# Substitutions in a nanobody directed at a Chitinophaga DUF2059 protein

The target is a DUF2059 domain-containing protein from Chitinophaga.

Target sequence: MKKILFFFAFFLGVHAVQAQASKAPLQDLSGVTTSIMSKLSAKLGLTEVQQPKLTTLVTNFLTQKEQILPLQDTNPTAYTKKLASMQHGLFGAFKRILQADQYTALEALKPPANDVTNVLSKLFY

Starting nanobody (VHH), numbered sequentially along the chain: QVQLQESGGGLVQPGGSLRLSCAASGFTLKPLYMGWFRQAPGKEREFVAASSWLDDKTNYADSVKGRFTISTDNAKNTVYLQMNSLNSGDTAVYYCAADTWPSDSTLESGEYRYWGQGTQVTVSS

Modelled complex:
């Protein structure tokens, strides 16, 4: 489908400022994923078996969330439904990977909705 | 471009064995689960077996439990289906399927976005 057409709009000069906000999604996603995993590993006491599983899960989630972000402006109802479905799958997978006490600790880490400084907001919101 | 390539199908006598392979390539995100479905002529596609990388769980249809074994080589993104004690009811086209999206279930064909072309298994005397 038209993945190149969406990225084609990013190459227009004036749209470079908007593409600048999304220009570093892979670099930002890698850094964001690393920050998320550092916090989760420390707060949940992740085992060596759990760490790569959660890293893959968070990477897959954030990458796919980035792909639907344009819907937030163009079709907010569809965006909300898609994000909710993705989050349902994300936290279901967390529950299968984590022990019960780790999952309870994860739920307790949910930041307030207006906390833009907490990297975990990218998972919960 | 994502590709799933099945191999290992063929003609086998009742009671015989076959091993199917499915190699995944072109994924930009790691598949979280892979599975096998089958379809006999005039019938709906049915679940056979699935393996989830996230929790290391496997699932089998009741009709194949104890006779079939699913396994994976995660380094190669490859899934295998060892089929023993084959009978005429196992005659079908076997399809490999995979997805990178978190899901609560691996038992339904609708949970899988990526499909192979299929490999024919025929059990006859």
């Amino acid at each position: 489908m038209k993945k190149i057409l969406f990225f084609f709009a990013f190459f227009l000069g004036v749209h470079a400022v908007q593409a600048q906000a999304s220009k570093a999604p892979l670099q930002d996603l890698s850094g964001v994923t690393t920050s998320i995993m550092s916090k989760l590993s420390a707060k949940l006491g992740l085992t060596e078996v759990q760490q790569p599983k959660l890293t893959t899960l968070v990477t897959n989630f954030l990458t796919q969330k980035e792909q639907i972000l344009p819907l937030q402006d163009t079709n907010p109802t569809a965006y909300t439904k898609k994000l909710a479905s993705m989050q349902h799958g994300l936290f279901g997978a967390f529950k299968r990977i984590l022990q019960a006490d780790q999952y309870t600790a994860l739920e307790a880490l949910k930041p307030p909705a207006n906390d833009v400084t907490n990297v975990l907001s990218k998972l919960f919101y | 471009q994502v590709q799933l390539q099945e191999s290992g199908g063929g003609l086998v006598q009742p009671g015989g064995s076959l091993r199917l392979s499915c190699a995944a390539s072109g994924f930009t995100l790691k598949p979280l689960y892979m599975g096998w479905f089958r379809q006999a002529p005039g019938k709906e596609r049915e679940f056979v077996a699935a393996s989830s990388w996230l929790d290391d769980k496997t699932n089998y249809a009741d009709s194949v439990k104890g006779r079939f074994t699913i396994s994976t080589d995660n380094a190669k993104n490859t899934v295998y289906l060892q089929m023993n004690s084959l009978n005429s009811g196992d005659t079908a086209v076997y399809y490999c399927a995979a997805d990178t999206w978190p899901s609560d279930s691996t038992l339904e064909s609708g949970e899988y976005r990526y499909w192979g072309q299929g490999t024919q298994v025929t059990v006859s005397s």

All structures and binding outcomes described here are computational predictions, and none has been measured.

1. The design combining L29I, L32Y, L54F and D104E is predicted to bind far more weakly than the starting nanobody, which serves as the template. In the template, Leu29 of CDR1 lies against target Asn60, Thr63 and Gln64, while Leu32 only grazes target Thr56, Leu57 and Asn60. Leu54 of CDR2 meets target Leu57 and Ile97 and has a backbone hydrogen bond with target Lys53. Asp104 of CDR3 hydrogen-bonds to target His88 and forms a salt bridge with target Arg96. The substituted nanobody cannot be placed reliably on the target, and the loss cannot be assigned to any one change.

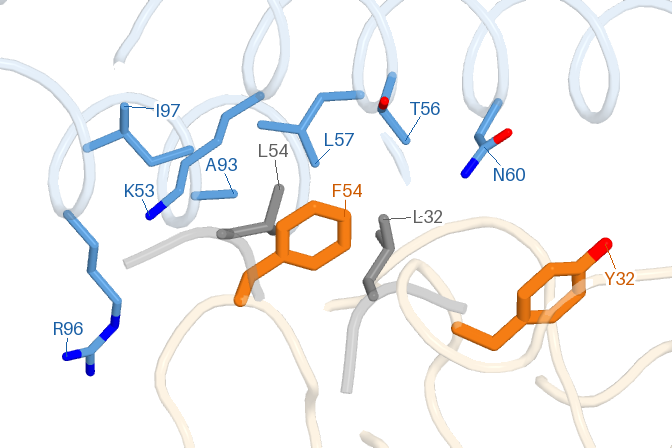
Substitutions L54F and L32Y near target Lys53, Thr56, Leu57, Asn60 and Ile97, with old side chains in gray, new ones in orange and target residues in blue. In every panel, a dashed line is a polar contact in that particular model; the text goes by what most predictions agree on, which may be fewer bonds.

2. With L29Q, L32Y, L54R and R113S, the modelled interface deteriorates sharply. No dependable binding orientation emerges. Two leucines that lay against the target become polar or charged, and the CDR3 arginine that hydrogen-bonded to target Gln64 is removed. A charge at binder position 54 could be costly beside the hydrophobic target residues Leu57 and Ile97, although this design does not isolate that effect. The template is unchanged.

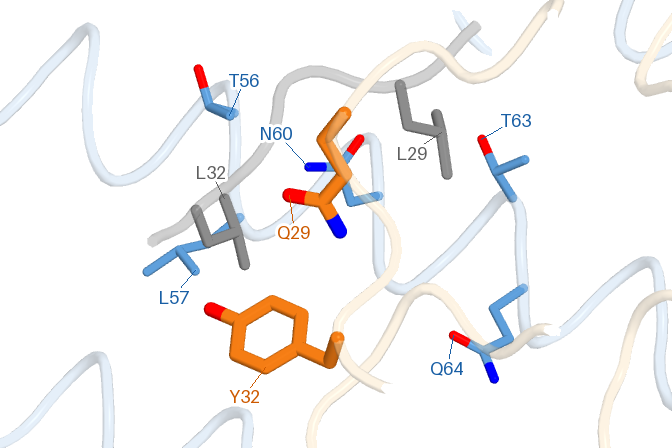
Substitutions L29Q and L32Y with target Thr56, Leu57, Asn60, Thr63 and Gln64.

3. The single substitution L29Y is predicted to diminish binding and is not retained. Binder Leu29 rests on a helical surface formed by target Asn60, Thr63 and Gln64, whereas the tyrosine design has no well-defined placement. These target residues are polar, but their carbon atoms can still support a compact aliphatic side chain. A longer, rigid phenol ring may fit them less well.

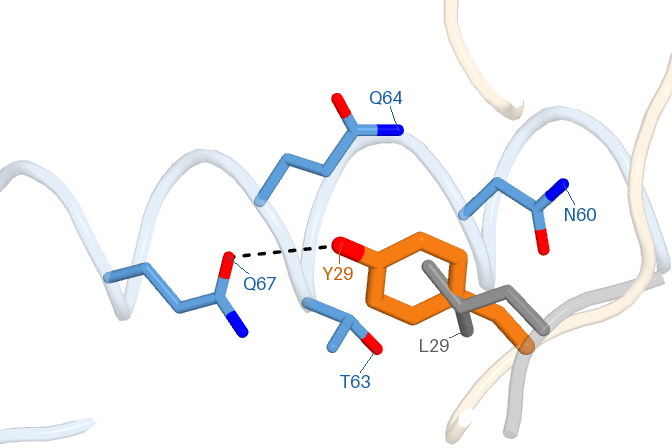
Substitution L29Y with target Asn60, Thr63, Gln64 and Gln67.

4. The D56L design is expected to be a much weaker binder, and the template stays as it is. Asp56 of CDR2 forms a salt bridge with target Lys53. Leucine has a similar branched shape but no charge, and with it the complex is no longer modelled with confidence. This suggests that pairing with the lysine helps to hold CDR2 in position.

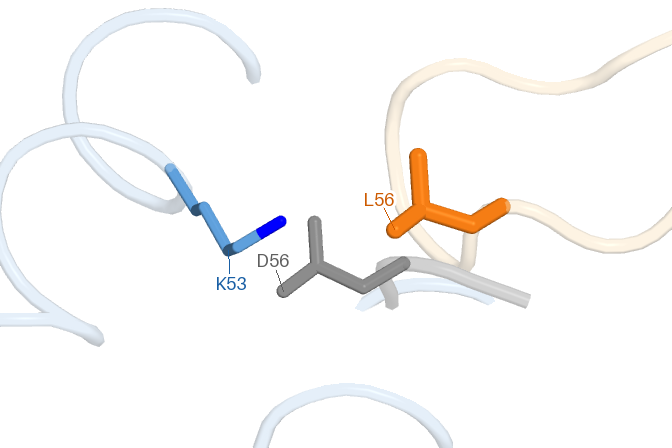
Substitution D56L with target Lys53.

5. Substitution D55E is predicted to boost binding, and this design becomes the template. Both aspartate and glutamate at this CDR2 position lie against target Arg96 and form a salt bridge with it. Since the type of contact is unchanged, the benefit may be geometric: an extra methylene group could let the carboxylate reach the arginine with less strain.

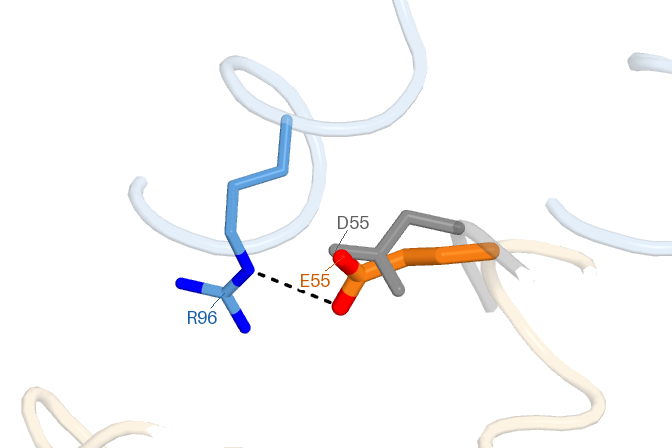
Substitution D55E with target Arg96.

6. With T100N in CDR3, the nanobody is predicted to bind more weakly, so threonine stays. The backbone hydrogen bond with target Asn60 is present before and after, and the contacts therefore do not explain the decline. One possibility is that a β-branched residue supports the local loop shape better than the more polar asparagine.

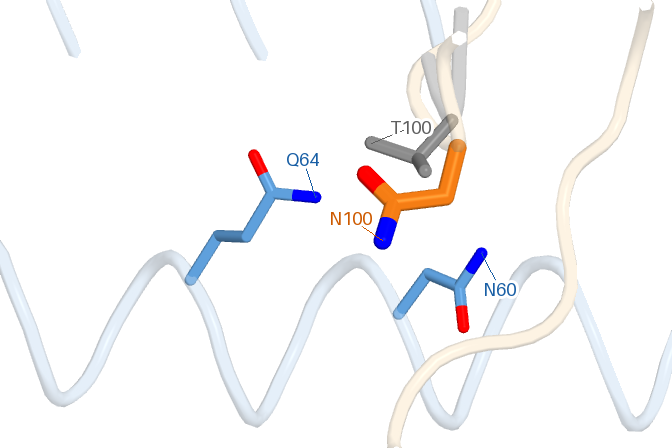
Substitution T100N with target Asn60 and Gln64.

7. Substitution P102R is predicted to diminish binding greatly and is discarded. Pro102 of CDR3 sits against target Leu57, Gly89 and Ala93, and of these contacts arginine keeps only the one with the glycine. Glycine and alanine leave a low, nonpolar patch on a helix, which a compact proline ring can approach closely. A long, charged side chain probably suits this patch poorly, and removing proline may also loosen the loop.

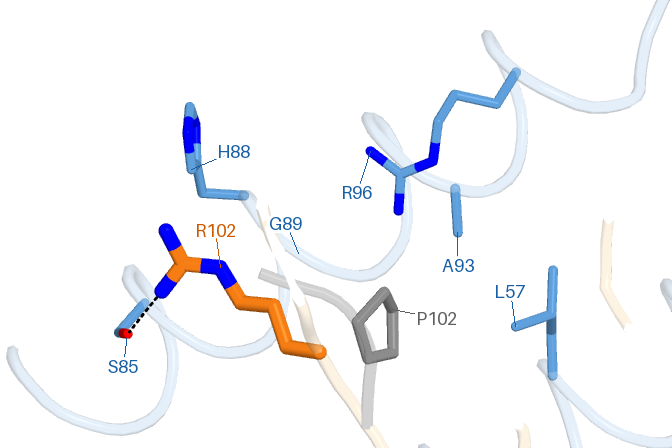
Substitution P102R with target Leu57, Ser85, His88, Gly89, Ala93 and Arg96.

8. The P31I design is expected to be a stronger binder and becomes the template, now carrying P31I and D55E. Neither proline nor isoleucine at this CDR1 position makes a persistent contact with the target, so no direct interaction accounts for the gain. Releasing the backbone restriction of proline may allow neighbouring binder residues to settle more favorably.

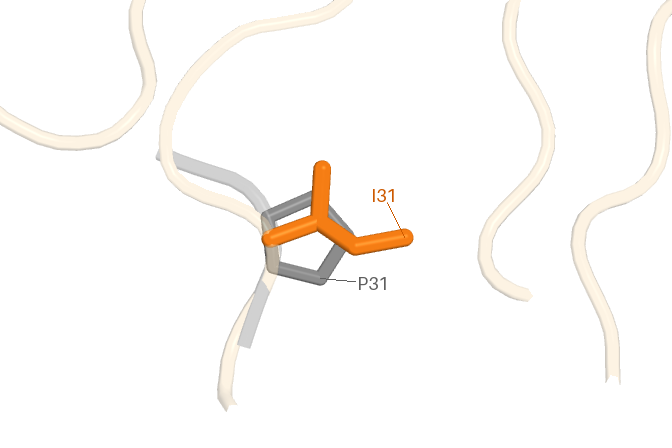
Substitution P31I, with no target residue near enough to be drawn.

9. Substitution S105T leaves predicted binding essentially unchanged and is not carried forward. Neither side chain at this CDR3 position engages the target consistently, which may be why the added methyl group matters little. A backbone hydrogen bond between binder Leu54 and target Lys53, seen in the starting complex, reappears without an evident net benefit.

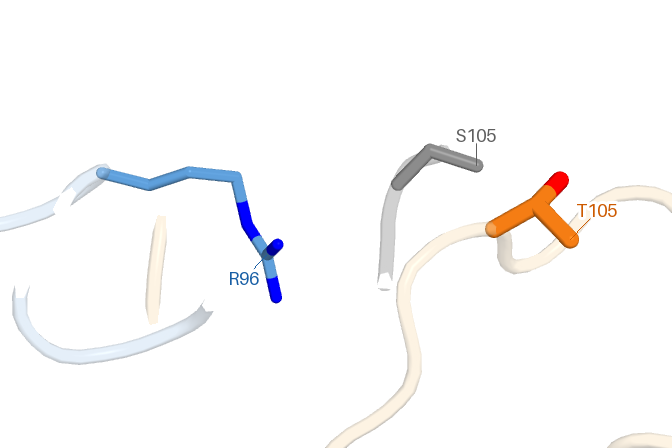
Substitution S105T with target Arg96.

10. With K30L in CDR1, the modelled interface deteriorates, and lysine is kept. Leucine preserves both the contact with target Thr56 and the backbone hydrogen bond with target Asn60, so the differences lie elsewhere. Binder Leu29 and Arg113 lose their contacts with target Gln64, and binder Glu55 no longer lies closely against target Arg96, although binder Leu54 regains its backbone bond with target Lys53. Changes spread over all three loops suggest a shift in how the whole nanobody sits.

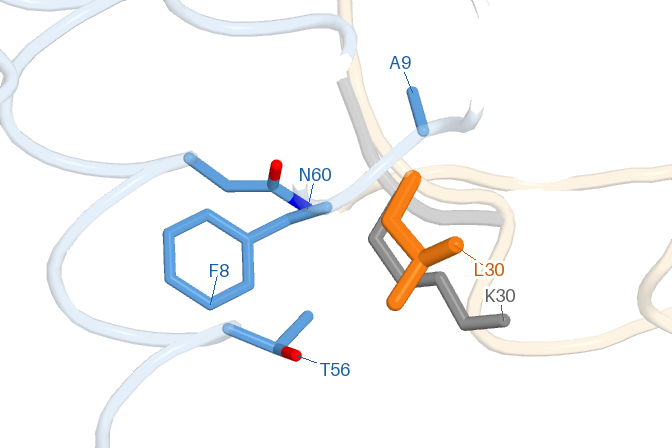
Substitution K30L, with the old binder superimposed on the new pose, alongside target Phe8, Ala9, Thr56 and Asn60.

11. The Y33S design is predicted to bind more weakly and is set aside. Tyr33 of CDR1 only brushes target Arg96, and serine makes no lasting target contact. The backbone bond between binder Leu54 and target Lys53 again appears, so it is a poor guide to the outcome. The marginal contact of the tyrosine hardly explains the loss, and its ring may instead support the adjacent binding loops.

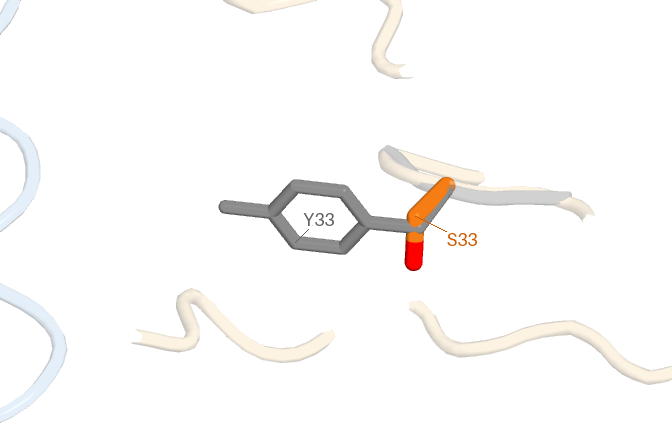
Substitution Y33S, with the old binder superimposed on the new pose and no target residue within drawing range.

12. When L32F, T100V, W101F and D104E are introduced together, the modelled interface improves, and all four enter the template. Binder Phe32 rests against target Thr56, Leu57 and Asn60, which leucine scarcely reached. Binder Val100 keeps the backbone hydrogen bond with target Asn60 but lacks the one with Gln64. Binder Phe101 still meets target Gln64 but gives up the contacts of tryptophan with target Phe61 and Met86. Binder Glu104, like the aspartate it replaces, touches and hydrogen-bonds to target His88. Elsewhere, binder Leu29 and Arg113 lose their contacts with target Gln64. Fuller packing at position 32 is a plausible source of the gain, but no substitution is isolated. D104E is also present in design 1, so it does not decide the outcome by itself.

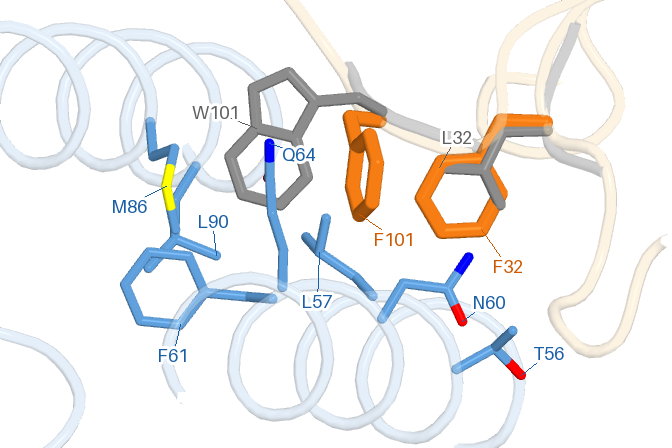
Substitutions W101F and L32F with target Thr56, Leu57, Asn60, Phe61, Gln64, Met86 and Leu90.

13. With W53Q, the nanobody is expected to be a far weaker binder, and the template is retained. Trp53 of CDR2 lies against target Lys53 and Thr56 and has a backbone hydrogen bond with the lysine. The glutamine design yields no trustworthy arrangement of the complex. Glutamine could in principle make the same backbone bond, so the likelier cause is loss of the broad indole surface that covers the two target residues.

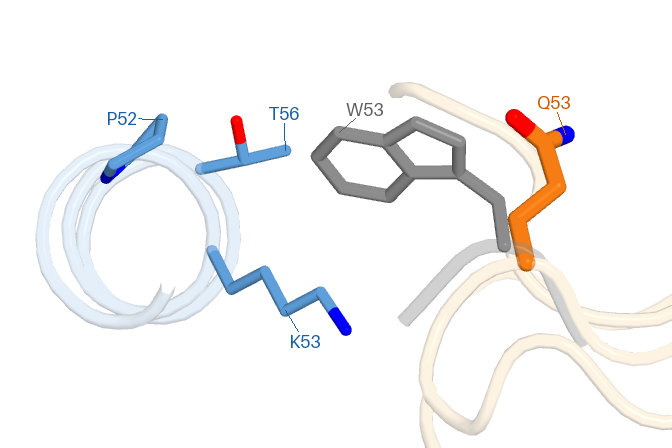
Substitution W53Q with target Pro52, Lys53 and Thr56.

14. Substitution F101H is predicted to diminish binding severely and is not adopted. Phe101 of CDR3 leans on target Gln64, whereas with histidine the position of the nanobody becomes uncertain. Tryptophan and phenylalanine both support a defined interface here. The site therefore appears to need a hydrophobic aromatic ring, for which the smaller, more polar imidazole is a poor replacement.

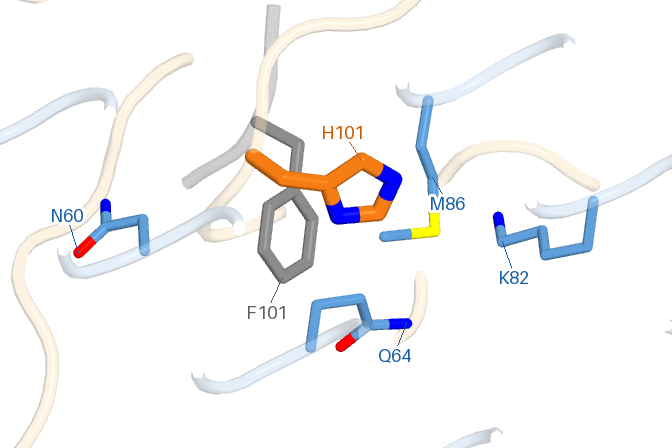
Substitution F101H with target Asn60, Gln64, Lys82 and Met86.

15. The design carrying L54F alone is predicted to bind much more weakly than the template, so leucine stays. Binder Leu54 fits against target Lys53, Leu57 and Ile97, and phenylalanine keeps these contacts while adding target Ala93. In CDR3, Phe101 gains contacts with target Gly89 and Leu90, Arg113 recovers its hydrogen bond to target Gln64, and Pro102 loses its contact with target Gly89. Added contacts thus need not mean a better fit. The larger ring may crowd the patch shared with binder Pro102 and displace CDR3, which could also contribute to the result of design 1.

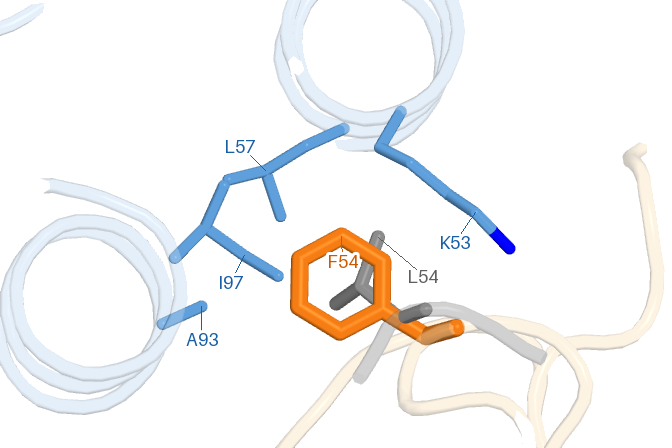
Substitution L54F with target Lys53, Leu57, Ala93 and Ile97.

Design 12 is the best overall and carries P31I, L32F, D55E, T100V, W101F and D104E. Its interface is modelled with confidence, and it is predicted to bind far more tightly than the starting nanobody.

Final sequence: QVQLQESGGGLVQPGGSLRLSCAASGFTLKIFYMGWFRQAPGKEREFVAASSWLEDKTNYADSVKGRFTISTDNAKNTVYLQMNSLNSGDTAVYYCAADVFPSESTLESGEYRYWGQGTQVTVSS

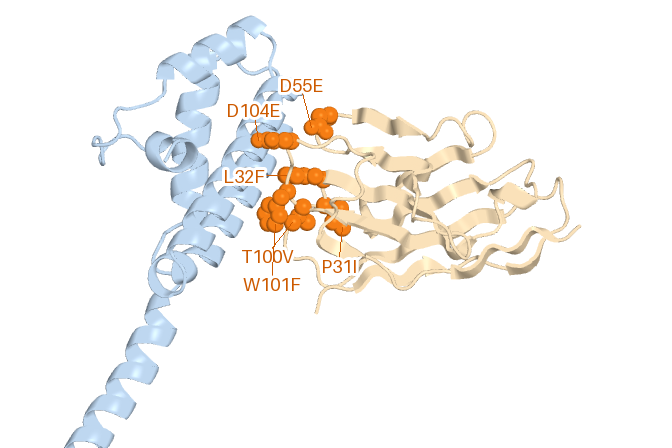
The whole final complex, with the target in pale blue, the binder in pale orange and the side chains that differ from the start as orange spheres.

The predictions favor a binder that covers the helical surface around target Leu57 with closely fitted nonpolar side chains. Binder position 54 suits leucine, beside target Leu57 and Ile97, and position 102 suits proline, against target Gly89 and Ala93. Hydrophobic aromatic rings are favored at binder position 53, over target Lys53 and Thr56, and at position 101, against target Gln64. Binder Phe32, Val100 and Glu104 belong to the best design, although they are supported only as a group with Phe101.

The favored polar contacts come from acidic side chains facing the target's basic residues: binder Asp56 pairs with target Lys53, and binder position 55 pairs with target Arg96, preferably as glutamate. Binder positions 30 and 100 form backbone hydrogen bonds with target Asn60, but their side chains also matter, since Leu30 and Asn100 keep those bonds and still weaken predicted binding. In CDR1, the models favor Leu29, Lys30, Ile31 and Tyr33, even though the last two have little or no direct contact with the target.

The binder changes that the predictions most disfavor are loss of the charge at 56, a bulky ring at 54, arginine at 102, and smaller polar replacements for the aromatic residues at 53 and 101. Tyrosine at 29 and serine at 33 are also disfavored, though less severely.